The target was a sulfurase from Pseudomonadota, possibly a single domain of the protein.

Target sequence: MPILNPTGQQARIEFLAVVSGEKGIASTAVDSLTLDFGGIVGDTHYGSTRASCARVQRQYPKGTEIHNCRQLSVLSLEEIEQIRQAMDIAELDPTWLGASLVISGIPDFTHVPPASRLIAENGTAIVIDMENAPCRFPGLVIEERFPGKGARFPREALGRRGVTCYVERPGTLVKGDTLQLHCPPKNNWQGWP

Starting minibinder: GEEEIRRDIRQALEFARNILEDMRMSANGEYDDLSLEEQLELIERGFRLLRRDVRRIRRKARQ

Co-folded model of the target and the binder:
Amino acid sequence: MPILNPTGQQARIEFLAVVSGEKGIASTAVDSLTLDFGGIVGDTHYGSTRASCARVQRQYPKGTEIHNCRQLSVLSLEEIEQIRQAMDIAELDPTWLGASLVISGIPDFTHVPPASRLIAENGTAIVIDMENAPCRFPGLVIEERFPGKGARFPREALGRRGVTCYVERPGTLVKGDTLQLHCPPKNNWQGWP
Amino acid sequence: GEEEIRRDIRQALEFARNILEDMRMSANGEYDDLSLEEQLELIERGFRLLRRDVRRIRRKARQ
């Protein structure tokens, strides 16, 4: 029985970048991404495993070796524009947000369910892990360029700054590629508090 | 005018609060994705920008 459903929705890749570490969290634009099971080749988040961090400290002591489900930061072009407008700034560069991949065409992208897949025509596939909470680093970049504007970034980006992903099927992604969205079935889990 | 300057001060205050939260998170080991050195650099950069912002407000108020 199939457990993932094609939604008929697709994304277009608008922007690609890698985090080299030379600019802290900020990414640098590239023409293509080479993905394997460790993530983006050449990116500081590369690895099939990672040391657990504060985000999962209720589950694991910090430094516990766990699978790396945070290999890519994937954002929506439409959502970046919403943040830009809400912050009343002339420019919001995806590299300031540490973006790996920026897509267009999927509404409410940040809330696409965990376990959904984005699958390219060449078969390259990534899995959506979780909504990615805003950090403060982009606010410093914004403040430097637009004095008085940067402090609002976490508040204005909440719920619209994309998701973390990991690689399910290796391959290469380039600008203009189309990704098909496949989602798990909706359910009514009875254990919610 | 005075209203613009007070708005600028409120914006700088909001930014200062964010810097203090960065410090709190760093002190408690809660800052993800950065080494301790990178966290300290981020905090230092924040204070440098805040100082520059306050100096700009002061210059504007003199005009």
């Amino acid at each position: 029985m199939p457990i993932l459903n094609p939604t008929g929705q697709q994304a277009r890749i608008e922007f690609l970048a890698v985090v080299s570490g030379e600019k802290g969290i900020a990414s640098t634009a590239v023409d293509s991404l080479t993905l394997d099971f460790g993530g983006i080749v050449g990116d500081t988040h590369y690895g099939s495993t990672r040391a657990s961090c504060a985000r999962v400290q209720r589950q694991y002591p910090k430094g516990t070796e766990i699978h790396n489900c945070r290999q890519l930061s994937v954002l929506s072009l439409e959502e970046i524009e919403q943040i830009r407008q809400a912050m009343d700034i002339a420019e919001l560069d995806p590299t300031w947000l540490g973006a790996s991949l920026v897509i267009s065409g999927i509404p409410d992208f940040t809330h696409v369910p965990p376990a959904s897949r984005l699958i390219a025509e060449n078969g390259t596939a990534i899995v959506i892990d979780m909504e990615n909470a805003p950090c403060r680093f982009p606010g410093l970049v914004i403040e430097e360029r637009f004095p008085g504007k940067g402090a609002r970034f976490p508040r204005e980006a909440l719920g619209r700054r994309g998701v973390t992903c990991y690689v399910e099927r290796p391959g290469t992604l380039v600008k203009g590629d189309t990704l098909q969205l496949h989602c798990p079935p909706k359910n009514n889990w009875q254990g919610w508090p | 005018g005075e209203e613009e300057i007070r708005r600028d001060i409120r914006q700088a205050l909001e930014f200062a609060r964010n810097i203090l939260e960065d410090m709190r998170m760093s002190a408690n080991g809660e800052y993800d994705d950065l080494s301790l050195e990178e966290q300290l650099e981020l905090i230092e950069r924040g204070f440098r920008l805040l100082r520059r912002d306050v100096r700009r407000i002061r210059r504007k108020a003199r005009q």

All structures here were predicted, and every binding verdict comes from a computed assessment of the interface, not from measurement.

The first step was E14Y, in the binder's first helix, where Glu14 lay against target Ala151 and formed a salt bridge with target Arg155. Predicted affinity decreased, and the starting sequence remained the working design. The tyrosine touched target Ala151 and Arg152 and hydrogen-bonded to Arg155, while binder Asp32 lost some contacts. Beside two arginines, a neutral ring was probably a poor trade for a negative charge.

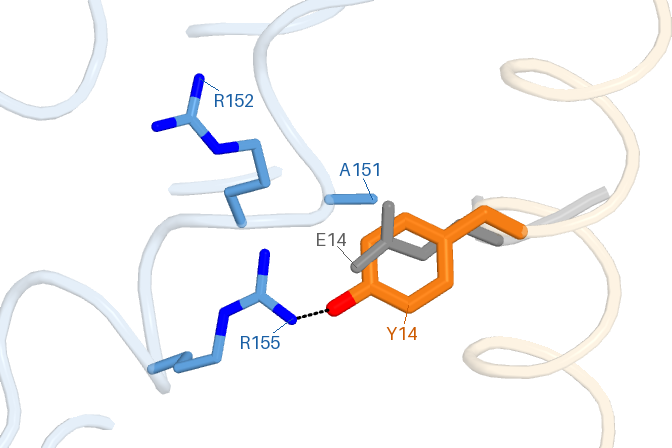
E14Y with target Ala151, Arg152 and Arg155; close-ups show the old side chain in gray, the new one in orange and target residues in blue. Each close-up shows one of several predicted models, with close polar atoms joined by dashes; the description keeps to bonds found in a majority of the models.

Next came M25E, in the same helix, replacing a methionine that only grazed target Arg136. The variant was more likely to bind, by the model, and became the working design. Glu25 formed a salt bridge with that arginine. Turning a marginal contact into a charge pair plausibly outweighed the loss of packing between binder Asn18 and target Ala151.

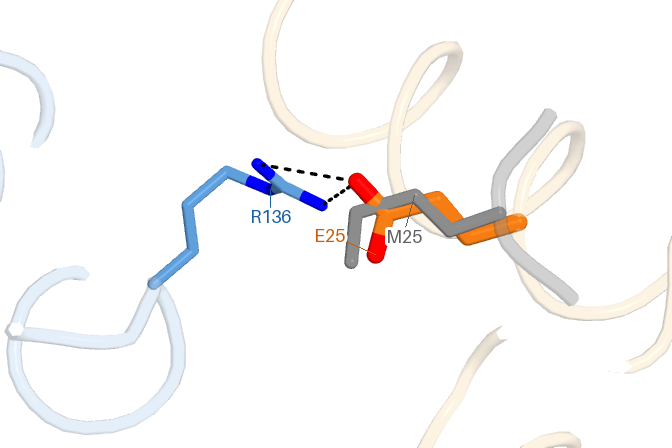
M25E with target Arg136.

Q11T and N18D were then made together in the first helix. Gln11 had rested on target Gly148, while Asn18 had touched target Arg136 and hydrogen-bonded to the backbone of target Ala151. Predicted affinity fell sharply, and the pair was dropped. The model could not place this binder reliably. Threonine is shorter than glutamine, and aspartate lacks asparagine's hydrogen-bond donor, so either substitution could have been responsible.

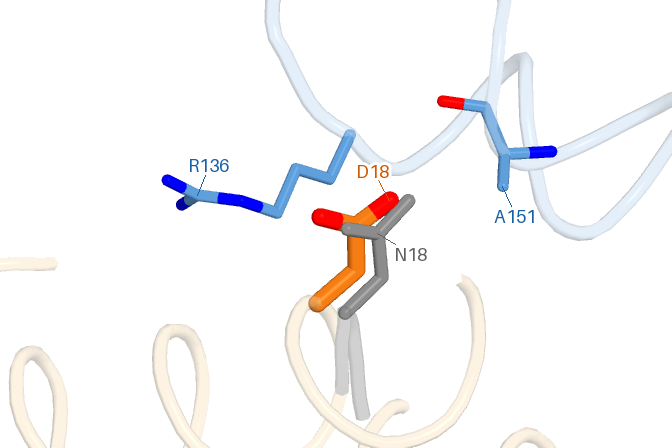
N18D with target Arg136 and Ala151.

The following step paired E14F with R52T. Glu14 had contacted target Ala151. Arg52, in the second helix, had lain along target Glu144 and hydrogen-bonded to the backbones of target Glu143 and Glu144. By the model, this variant was far less likely to bind, and it was set aside. No dependable arrangement emerged. Each substitution removed a charge complementary to the nearby target surface, but their effects could not be separated.

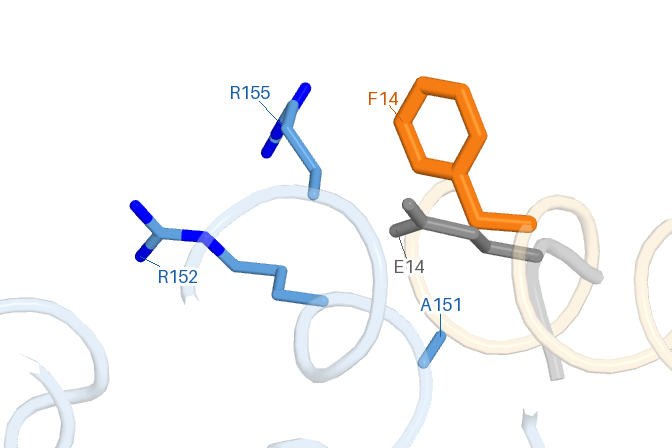
E14F with target Ala151, Arg152 and Arg155.

L13R and Y31R put arginines in the first helix and the connecting loop, replacing residues that had no consistent contact with the target. Predicted affinity rose, and both were carried forward. Neither arginine engaged the target steadily, and binder Asp32 lost contacts with target Ala54 and Arg55. The contacts did not explain the gain, which could not be assigned to either substitution alone.

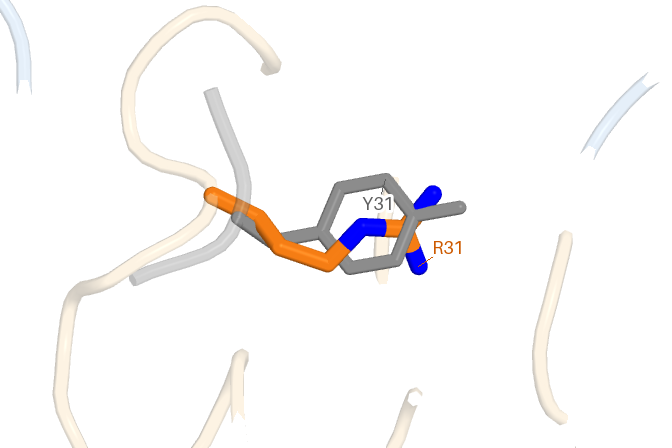
Y31R, with no target residue near enough to be drawn.

F15M changed a first-helix phenylalanine that sat against target Leu140 and Glu143. A large decrease in predicted affinity followed, so Phe15 stayed. Methionine reached target Glu143 but not Leu140, and binder Gln11 came away from target Gly148. A broad, rigid ring probably covered this patch of target helix better than a thin, flexible chain could.

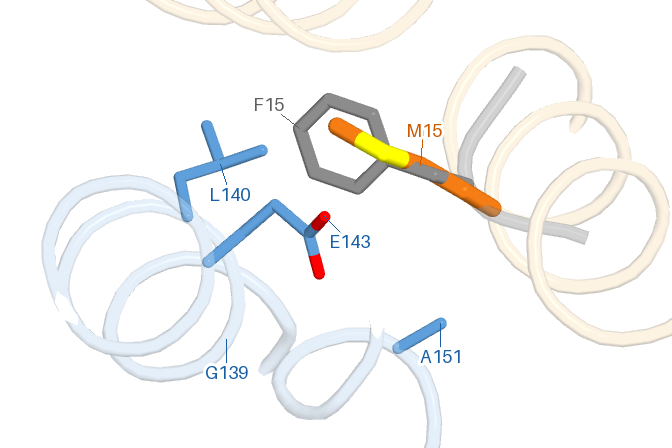
F15M with target Gly139, Leu140, Glu143 and Ala151.

E14Y was then tried on the current working design, where Glu14 still touched target Ala151 and paired with target Arg155. The model rated the variant less likely to bind, and it was discarded. Tyrosine lay against target Ala151 and Arg152, this time without a hydrogen bond to Arg155. As before, the extra packing apparently did not make up for the missing charge.

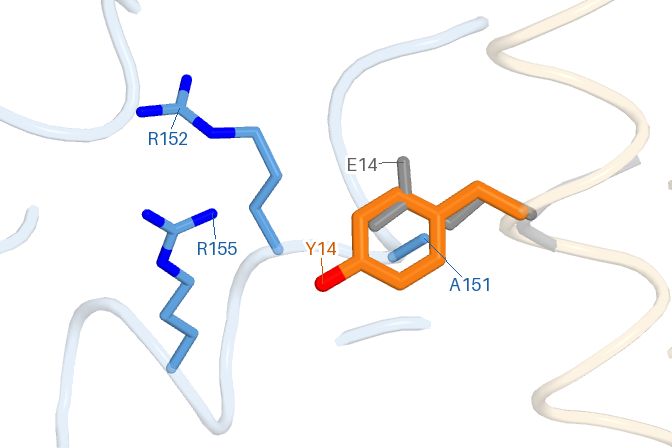
E14Y with target Ala151, Arg152 and Arg155.

In the loop, G29W replaced a glycine whose backbone hydrogen-bonded to target Lys62. Predicted affinity fell steeply, and the glycine was retained. Tryptophan made no lasting target contact, the hydrogen bond disappeared, and binder Arg31 ended up near the like-charged target Arg136. Glycine allows backbone angles that other residues disfavor, so the substitution may have reshaped the loop.

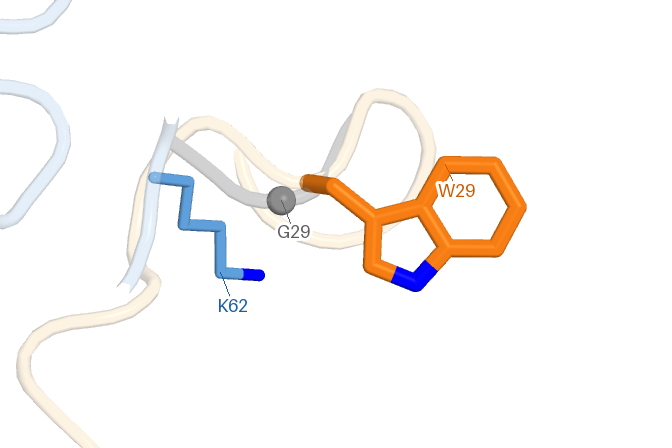
G29W with target Lys62.

The next substitution, E21V, altered a first-helix glutamate lying against target Arg136. The working design stayed as it was, because predicted affinity decreased. Valine still touched the arginine, so the contacts offered little explanation. Glutamate may have supplied a general electrostatic attraction even without a salt bridge, and it also suits a helix better than valine does.

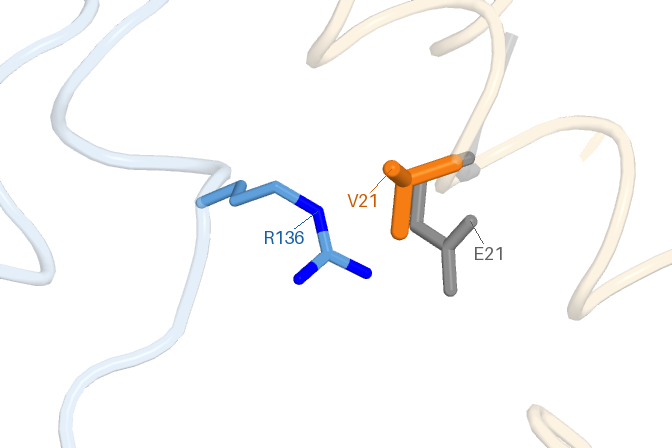
E21V with target Arg136.

D53M removed a second-helix aspartate that sat close to target Glu143, another negative charge. The variant was much less likely to bind, by the model, and was not kept. Methionine settled against that glutamate, and binder Phe15 and Leu49 gained contacts. However, binder Gln11 lost target Gly148 and binder Leu42 lost target Leu140. The longer side chain may have shifted how the helices sat, costing more than any relief of repulsion gained.

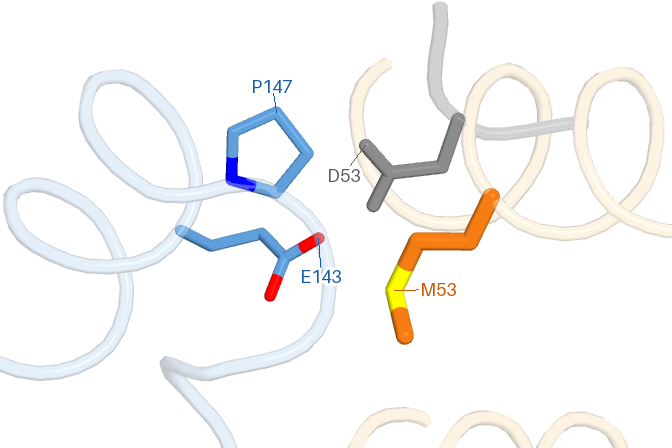
D53M with target Glu143 and Pro147.

N18E and R45N made one substitution in each helix. Asn18 had contacted target Arg136 and the backbone of target Ala151, and Arg45 had formed a salt bridge with target Glu144. Predicted affinity decreased greatly, and neither was adopted. The binder's placement became uncertain. Loss of the asparagine's donor group, loss of the salt bridge, or both could have been the cause.

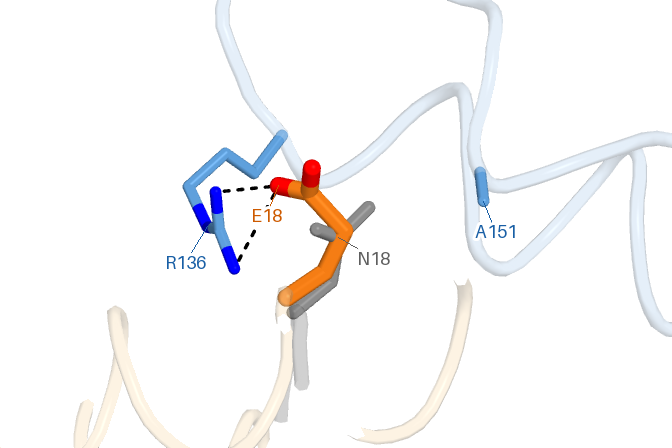
N18E with target Arg136 and Ala151.

D33E lengthened a loop residue that formed a salt bridge with target Arg55. This time predicted affinity increased, and Glu33 entered the working design. The salt bridge persisted, and binder Phe15 gained a contact with target Ala151. The extra methylene perhaps let the charges meet more comfortably, allowing the first helix to settle closer.

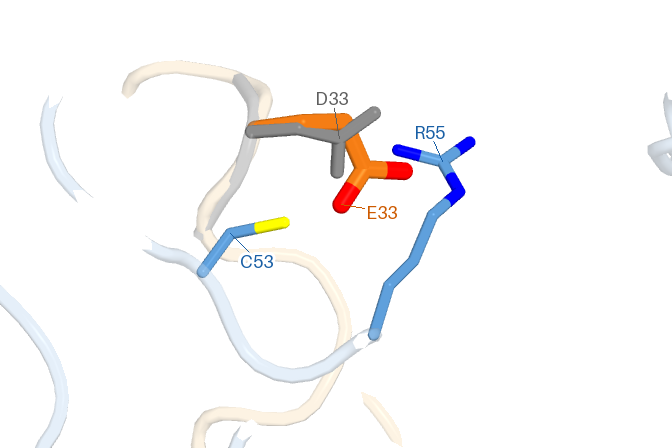
D33E with target Cys53 and Arg55.

R52W came next, replacing the arginine that lay along target Glu144 and bonded to the backbones of target Glu143 and Glu144. The model judged binding far less likely, so Arg52 remained. It found no trustworthy position for the variant. Like the threonine tried earlier, tryptophan lacks a positive charge and arginine's several hydrogen-bond donors, which probably suited this acidic end of the target helix.

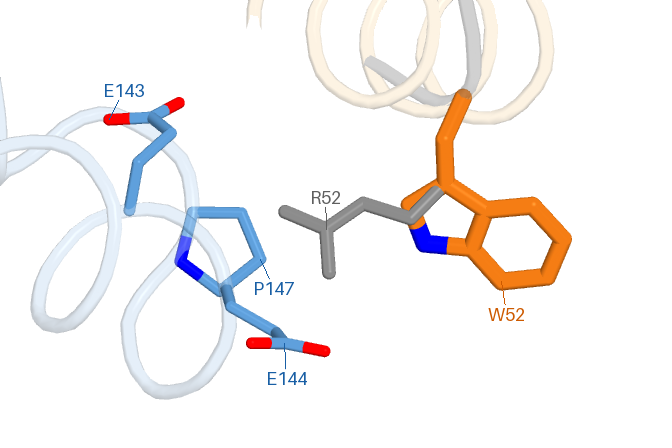
R52W, laid onto the earlier design's pose, with target Glu143, Glu144 and Pro147.

I19V trimmed a first-helix residue that had no regular contact with the target. Predicted affinity was essentially unchanged, and Ile19 was kept. Valine also stayed clear of the target, although binder Phe15 lost its contact with target Ala151. Removing one carbon away from the interface seemed to matter little.

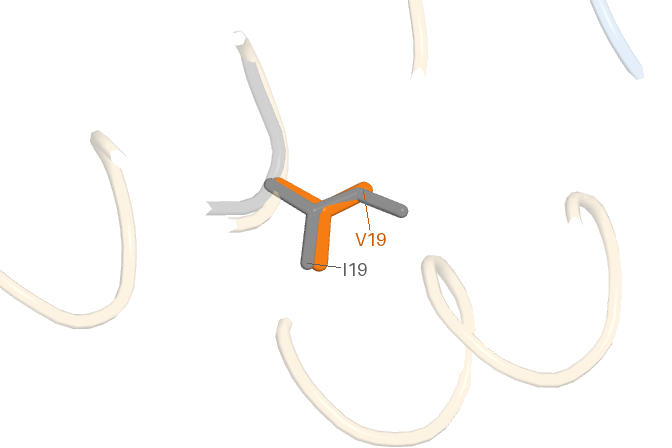
I19V, with no target residue near enough to be drawn.

L49V shortened a second-helix leucine that rested on target Leu140 and Glu144. By the model, the variant was about as likely to bind, and the working design did not change. Valine kept both contacts and added target Glu143, while binder Arg45 reached target Leu140. Binder Glu14 and Phe15 lost contacts, including the salt bridge to target Arg155. These gains and losses may have cancelled, which also suggested that this bridge was not indispensable.

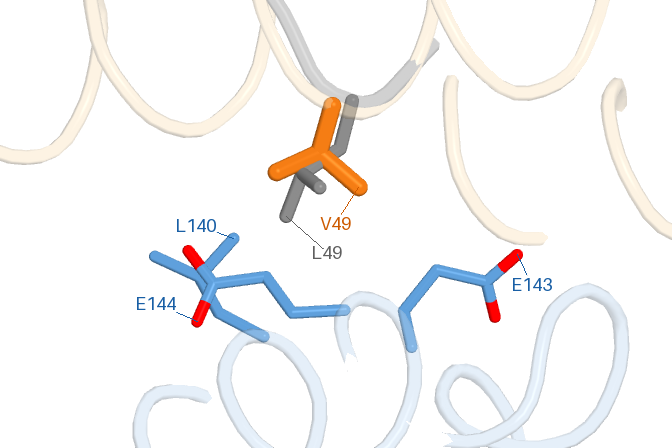
L49V with target Leu140, Glu143 and Glu144.

The best design overall carried L13R, M25E, Y31R and D33E. By the model, it was far more likely to bind than the starting design, and its interface was predicted with confidence.

Final sequence: GEEEIRRDIRQAREFARNILEDMRESANGERDELSLEEQLELIERGFRLLRRDVRRIRRKARQ

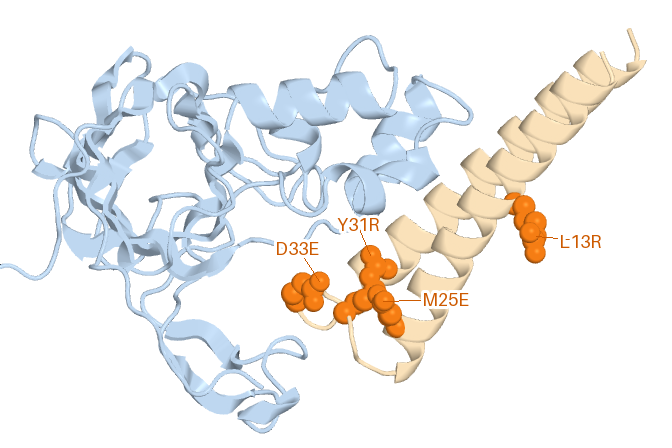
The final complex, with the target in pale blue, the binder in pale orange and side chains that differ from the start as orange spheres.

The predictions favored a hydrophobic center surrounded by complementary charges. Binder Phe15, Leu42 and Leu49 gathered around target Leu140, with Leu42 also reaching target Phe137. Position 15 did much better with its aromatic ring than with methionine, whereas position 49 tolerated valine.

Toward the target's arginines, the model favored acidic side chains. Binder Glu21, Asp22 and Glu25 met target Arg136, the latter two through salt bridges. Binder Glu14 paired with target Arg155, and binder Glu33, preferred over aspartate, paired with target Arg55. Toward target Glu143 and Glu144, the design presented Arg45 and Arg52, with the clearest evidence for arginine at position 52.

In the binder's loop, the predictions favored keeping Gly29 for its backbone bond to target Lys62, while Asp32 and Leu34 also touched the target. Binder Gln11, Asn18 and Arg45 looked worth preserving, although each was changed only as part of a pair. The model disfavored aromatics in place of binder Glu14 or Arg52, valine at position 21 and tryptophan at position 29. It also disfavored methionine at position 53, even though the aspartate there sat beside a like charge.